Client: The target is a bacterial (Fe-S)-binding protein.

Target sequence: MTHTLHRRGSRESLSCDYIVFTMSAKGFNEAGSGKKMKEFLDILLKYRPVNYGDMVTGNGYVKPREEIYNQIGDTSIVHGVFTDPKIVSDVLKELKAADLGTSVVVTGIHEDTEKCCRESSLEKHTVEHSLGIFGRLKRLPAEEILQLTTMCGHGMVPVNLVEKVVADIKRKKKTYREAALDLTRPCHCGVYNPVRAERLLRRLVPLMVLDGCG

Starting minibinder: QKFVNAKVYLDDDDSEEYLFELLRRAVRKAYRLAKRYGYRPSDLILRVEVELSSGRTFFIRGRIKDQ

A model of the two together, with the target as the first chain:
Amino acid sequence: MTHTLHRRGSRESLSCDYIVFTMSAKGFNEAGSGKKMKEFLDILLKYRPVNYGDMVTGNGYVKPREEIYNQIGDTSIVHGVFTDPKIVSDVLKELKAADLGTSVVVTGIHEDTEKCCRESSLEKHTVEHSLGIFGRLKRLPAEEILQLTTMCGHGMVPVNLVEKVVADIKRKKKTYREAALDLTRPCHCGVYNPVRAERLLRRLVPLMVLDGCG
Amino acid sequence: QKFVNAKVYLDDDDSEEYLFELLRRAVRKAYRLAKRYGYRPSDLILRVEVELSSGRTFFIRGRIKDQ
Repeated sequence: MTHTLHRRGSRESLSCDYIVFTMSAKGFNEAGSGKKMKEFLDILLKYRPVNYGDMVTGNGYVKPREEIYNQIGDTSIVHGVFTDPKIVSDVLKELKAADLGTSVVVTGIHEDTEKCCRESSLEKHTVEHSLGIFGRLKRLPAEEILQLTTMCGHGMVPVNLVEKVVADIKRKKKTYREAALDLTRPCHCGVYNPVRAERLLRRLVPLMVLDGCG
Repeated sequence: QKFVNAKVYLDDDDSEEYLFELLRRAVRKAYRLAKRYGYRPSDLILRVEVELSSGRTFFIRGRIKDQ
């Protein structure tokens, strides 16, 4: 699954956008892994992620923490989002020490994730890279909007939602933070970064002209 | 293992020749990435997700050969 892989942005913009998640391997450790997934979430939450969730149940901006925790099972994919790679290194050190036996995936700028793995003494056995996007690119929105939509690899943050929250900010109906959370809630699995989204909106809103008296 | 992943957008009526050209571009990028990170090209597995204008998707995968 590449749901965290094709995030777009400059190196500077992506430098606050790291996802740590786990999933079981079918036929190896899937059966009974739900208890380990709960421990995984406990470890993530200790480090105060800016978002978290379970692909099965939802994210912490929509569902109570207790509901997400109690519904974790063997098919869960548990995620945490962080803005500081030094925190990610600490998370990985604790995950290594816990030795939960499930796969750990880190998404972020390649050089930073390499450093996190070295600092935590974790060996990578799989590396995934994005080559980017090809083809009929004129169907795609402007790059500034794509940076906001690609933080959800399942397409739950569409262009028209981004345009709506921009309009809400311009009309002073919502703060930048509130708008960022409106983009975060629909991304079910908890991989959307509201801190990065707020920063991107602060750059996008001045550039965007609304039709009409808006 | 090392995977390199591309996302491709096509119209439903695009030619196979156009898709092949996009695959060649993806492969060239994979070679540049391999050079950048010191990988052997043959260690890379290319995965391509194609999304059509109808919303339908399909996947292509293949191995990259050493030059």

Consultant: All the structures and outcomes here are computed predictions, untested by experiment.

Client: Does V4R weaken the interaction between the binder and the target?

Consultant: Yes, the predicted interaction weakens greatly. Val4, in the binder's first strand, rests against target Leu131, whereas the arginine variant cannot be placed on the target with confidence. A long, charged side chain probably suits this hydrophobic spot poorly. The starting design remains the current lead.

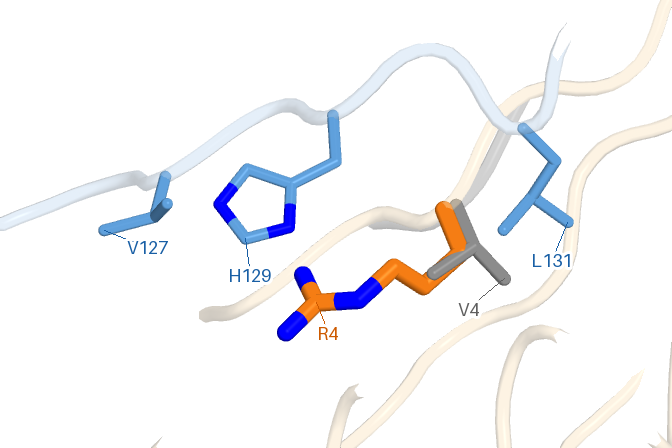
V4R, with the old side chain in gray, the new one in orange, and target Val127, His129 and Leu131 in blue. These views use one predicted model apiece and draw its polar contacts as dashes; the text follows the consensus of the predictions, so the two can differ.

Client: Does the Q1I variant bind the target less well than the current lead?

Consultant: No, it is predicted to bind about as well, so the lead stays. Binder Gln1 makes backbone hydrogen bonds with target His125 and Val127. Isoleucine keeps only the Val127 pairing, which suggests that the bond to His125 is dispensable.

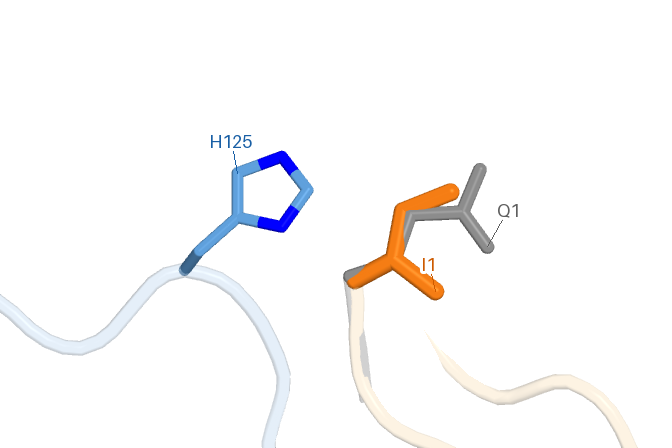
Q1I beside target His125.

Client: Would R25Y be a step backward for this binder?

Consultant: No, the prediction is more like standing still, and the mutation is not kept. In the binder's first helix, arginine and tyrosine both lie against target Phe134. Binder Val8 also reaches that ring in the variant, without evident benefit.

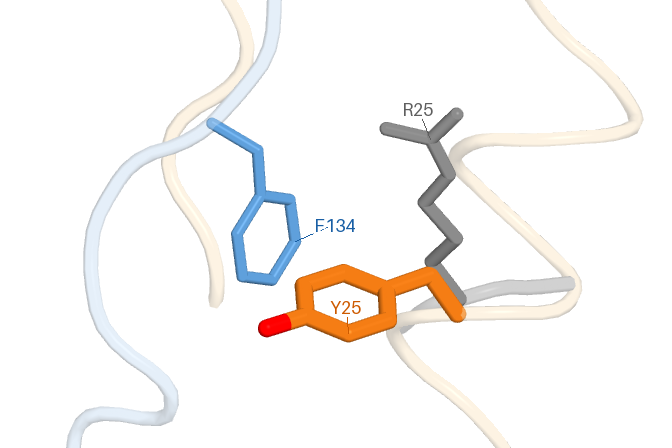
R25Y beside target Phe134.

Client: With L10I, is binding to the target tightened or loosened?

Consultant: Seemingly neither, in the model, so Leu10 stays. This first-strand position hydrogen-bonds to target Arg139 through its backbone, which isoleucine can do too. Elsewhere, binder Val8 gains contact with target Phe134, while binder Asp11 loses its packing against target Arg136.

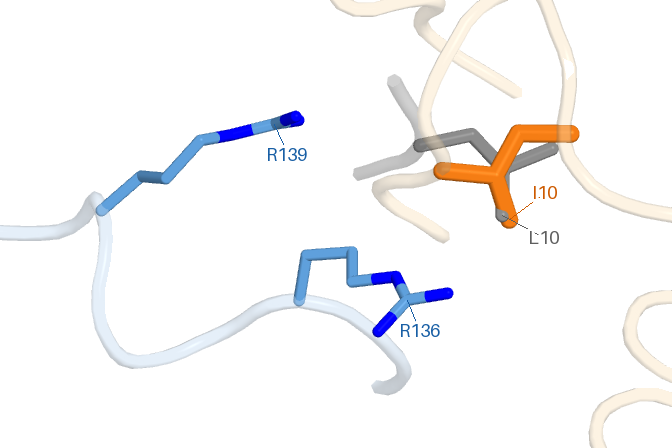
L10I with target Arg136 and Arg139.

Client: What is the expected effect of Q1G on binding?

Consultant: It is expected to have essentially no effect, and is set aside. Glycine preserves the backbone bonds to target His125 and Val127, and binder Val8 again meets target Phe134. The glutamine side chain apparently contributes little.

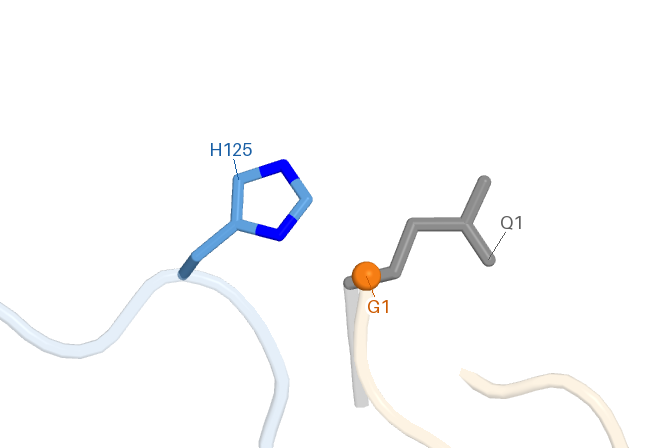
Q1G beside target His125.

Client: Does R25V weaken binding?

Consultant: No, predicted binding looks unaffected, and the lead is unchanged. The smaller valine still touches target Phe134. Binder Val8 and Leu22 join it there and binder Tyr9 settles against target Arg136, but binder Lys29 loses its hydrogen bond to the backbone of target Leu131. These shifts may offset one another.

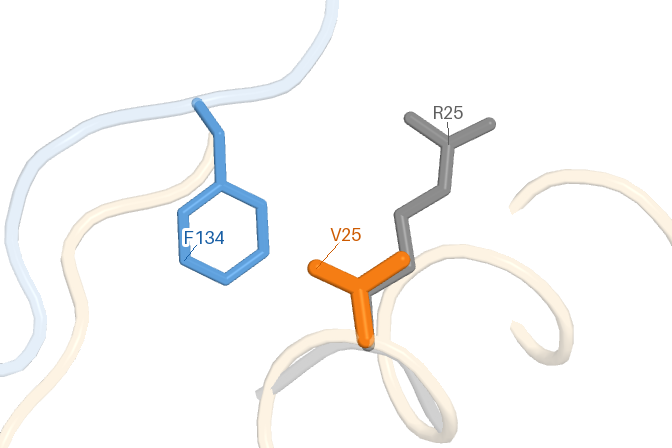
R25V beside target Phe134.

Client: Does E51N weaken the interaction with the target?

Consultant: No, the modelled interaction is essentially unaffected, so Glu51 stays. From the binder's second strand, the glutamate only grazes target Arg139. Asparagine gains a backbone hydrogen bond to that arginine, while binder Asp11 stops packing against target Arg136.

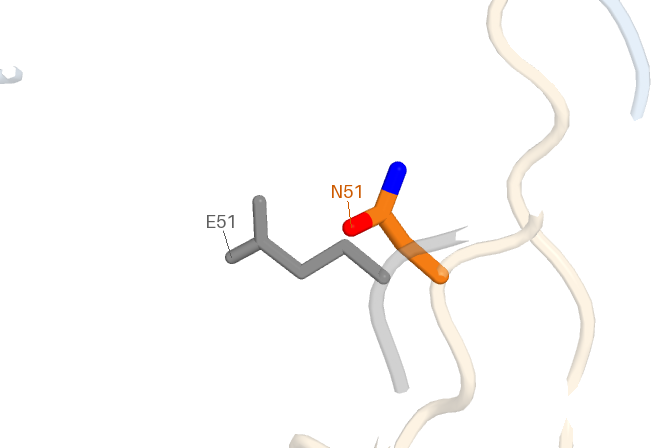
E51N, with no target residue near enough to be drawn.

Client: Does the A26V/Y37T variant bind less well than the current lead?

Consultant: Yes, less well by prediction, and both first-helix mutations are dropped. Valine touches target Phe134, as Ala26 does. Binder Tyr37 lies against target His110 and His129 and hydrogen-bonds to Glu111, whereas threonine retains only His110. Binder Arg36 also loses its salt bridge to target Glu111, and binder Ala6 its contact with target Leu131. Threonine may be too short, or valine may crowd the helix, but neither is tested alone.

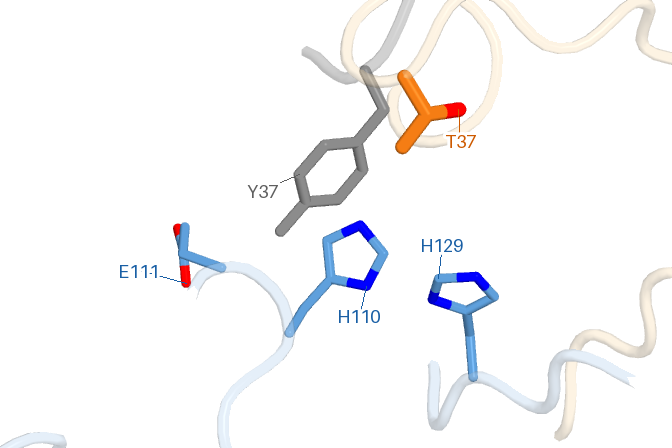
Y37T with target His110, Glu111 and His129.

Client: Would N5L be a step backward?

Consultant: No, computed binding stays about level, and Asn5 is retained. Leucine preserves the contact with the target's own Leu5 and the backbone pairing with its His129 and Leu131. It gives up asparagine's side-chain hydrogen bonds to target Glu128 and the His129 backbone, and binder Arg47 loses its salt bridge to Glu128. New packing of the leucine against Glu128 may compensate.

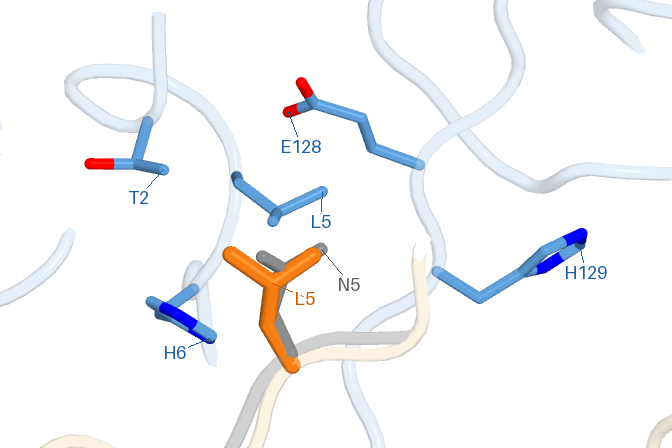
N5L with target Thr2, Leu5, His6, Glu128 and His129.

Client: With R25E, is binding tightened or loosened?

Consultant: Tightened, by the look of the prediction, and this variant becomes the current lead. Glutamate touches target Phe134 just as arginine does. Binder Val8 gains contact with that ring, but it also does so in neutral variants, so the contacts don't explain the gain. Since tyrosine and valine remove the positive charge without helping, the negative charge may be what matters, perhaps complementing the target segment that carries Arg136 and Arg139.

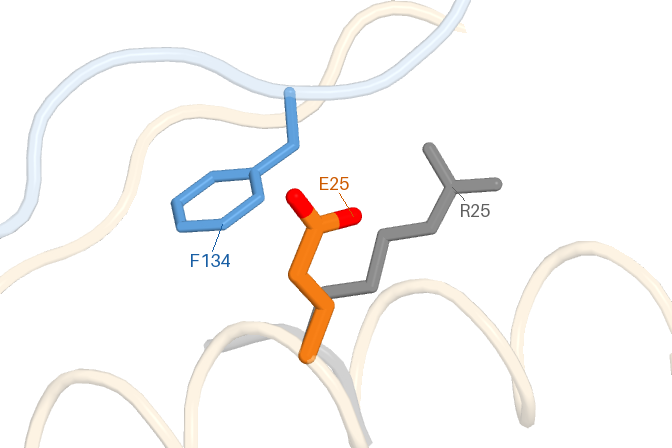
R25E beside target Phe134.

Client: What effect on binding is expected from K2W?

Consultant: Next to none is expected, so it is not adopted. Lys2, in the binder's first strand, only brushes target Val127. Tryptophan makes fuller contact, but covering that valine seems to earn little.

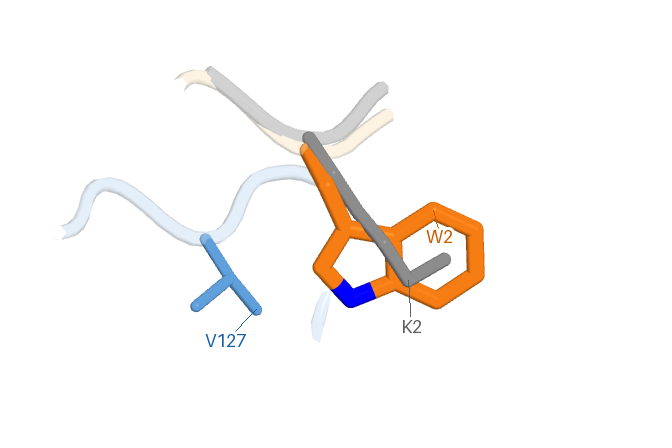
K2W beside target Val127.

Client: Does Q1H/K29Q weaken binding?

Consultant: Yes, it is predicted to, and neither mutation is carried forward. Histidine loses the backbone bond to target His125. In the first helix, glutamine keeps Lys29's contact with target Phe134 but loses both its packing against target Leu131 and its hydrogen bond to that residue's backbone, although binder Leu33 now reaches Leu131. Q1I sheds the His125 bond harmlessly, which casts suspicion on K29Q, but no variant isolates it.

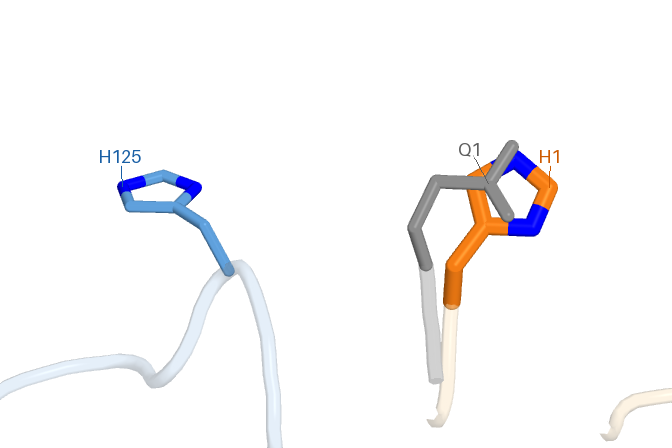
Q1H beside target His125.

Client: Does L33M weaken the interaction?

Consultant: No, the computed interaction is much the same, so Leu33 stays. Methionine keeps this helix position's contact with target His129 and extends to Leu131. Other binder residues already surround Leu131, which may be why this adds little.

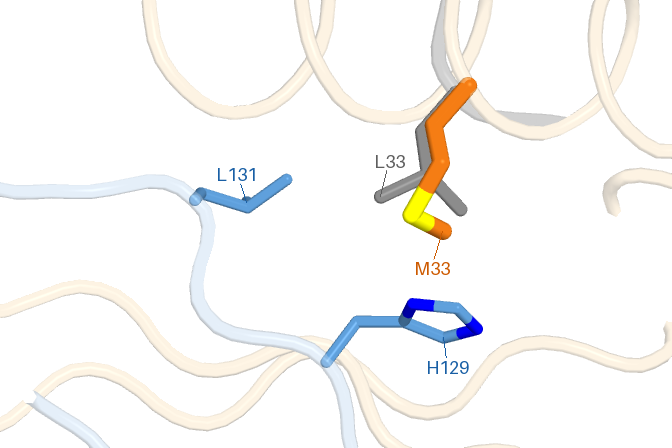
L33M with target His129 and Leu131.

Client: Does the K2T/D11Y variant bind less well than the current lead?

Consultant: No, it is predicted to bind better, and both mutations join R25E in the lead. Threonine only skims target Val127 and His129, much as lysine skims Val127. In the loop after the binder's first strand, Asp11 touches target Arg136 and forms salt bridges with it and Arg139. Tyrosine gives up the bridges and lies against both. Aromatic rings can stack well on arginine, a plausible explanation, though the two mutations' contributions cannot be separated.

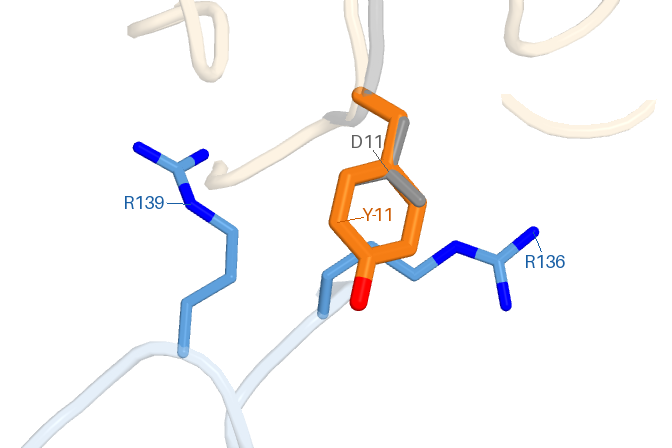
D11Y with target Arg136 and Arg139.

Client: Would L22V be a step backward for this binder?

Consultant: No, it is a predicted step forward, and it enters the lead. Leu22, in the first helix, contacts target Gly135, while valine contacts both Gly135 and Phe134. The shorter side chain may fit more snugly against this loop. Leucine also reaches Phe134 in the neutral R25V variant, so that contact alone may not be the reason.

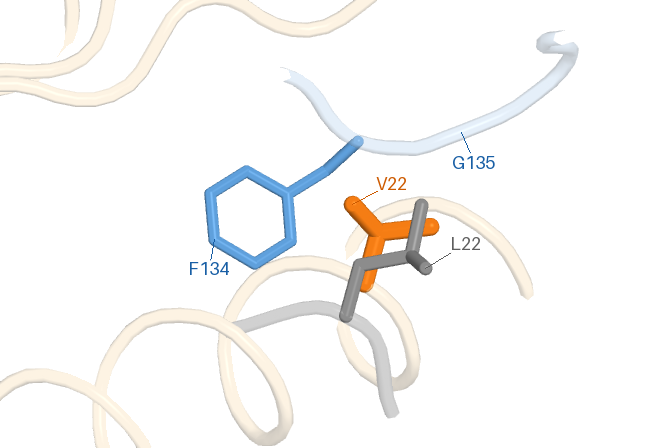
L22V with target Phe134 and Gly135.

Client: Which design comes out best overall?

Consultant: The one carrying K2T/D11Y/L22V/R25E. It is predicted to bind far better than the start, with a confidently modelled interface.

Final sequence: QTFVNAKVYLYDDDSEEYLFEVLREAVRKAYRLAKRYGYRPSDLILRVEVELSSGRTFFIRGRIKDQ

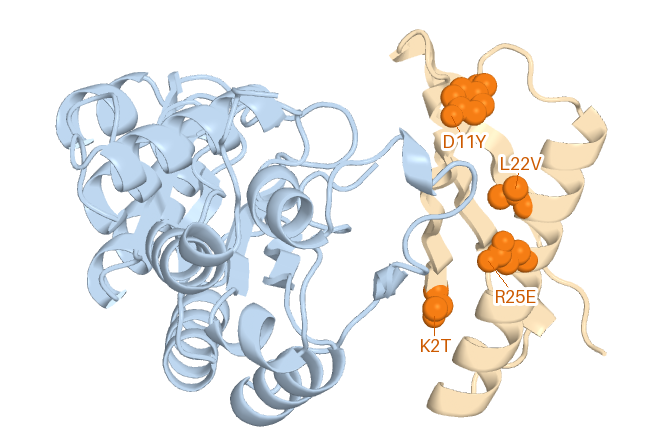
The final complex, with the target in pale blue, the binder in pale orange and the side chains changed by K2T/D11Y/L22V/R25E as orange spheres.

Client: What does this target want from a binder?

Consultant: The predictions favor a first strand whose backbone, at positions 1, 3, 5, 7 and 9, pairs with the target from His125 to Arg136. Small nonpolar binder residues, Val4, Ala6, Ala26 and Ala30, gather around target Leu131 and Phe134, joined by the long Lys29. Binder Arg36 and Tyr37 engage target Glu111, and Tyr37 and Tyr39 meet target His129.

Along the target stretch from Phe134 to Arg139, the models prefer a compact valine at binder position 22, an acidic residue at 25 and, at least alongside Thr2, a tyrosine at 11. The single changes tried at 1, 2, 5, 10, 33 and 51 make little predicted difference. The predictions argue against the pairs A26V/Y37T and Q1H/K29Q, and most strongly against arginine at position 4.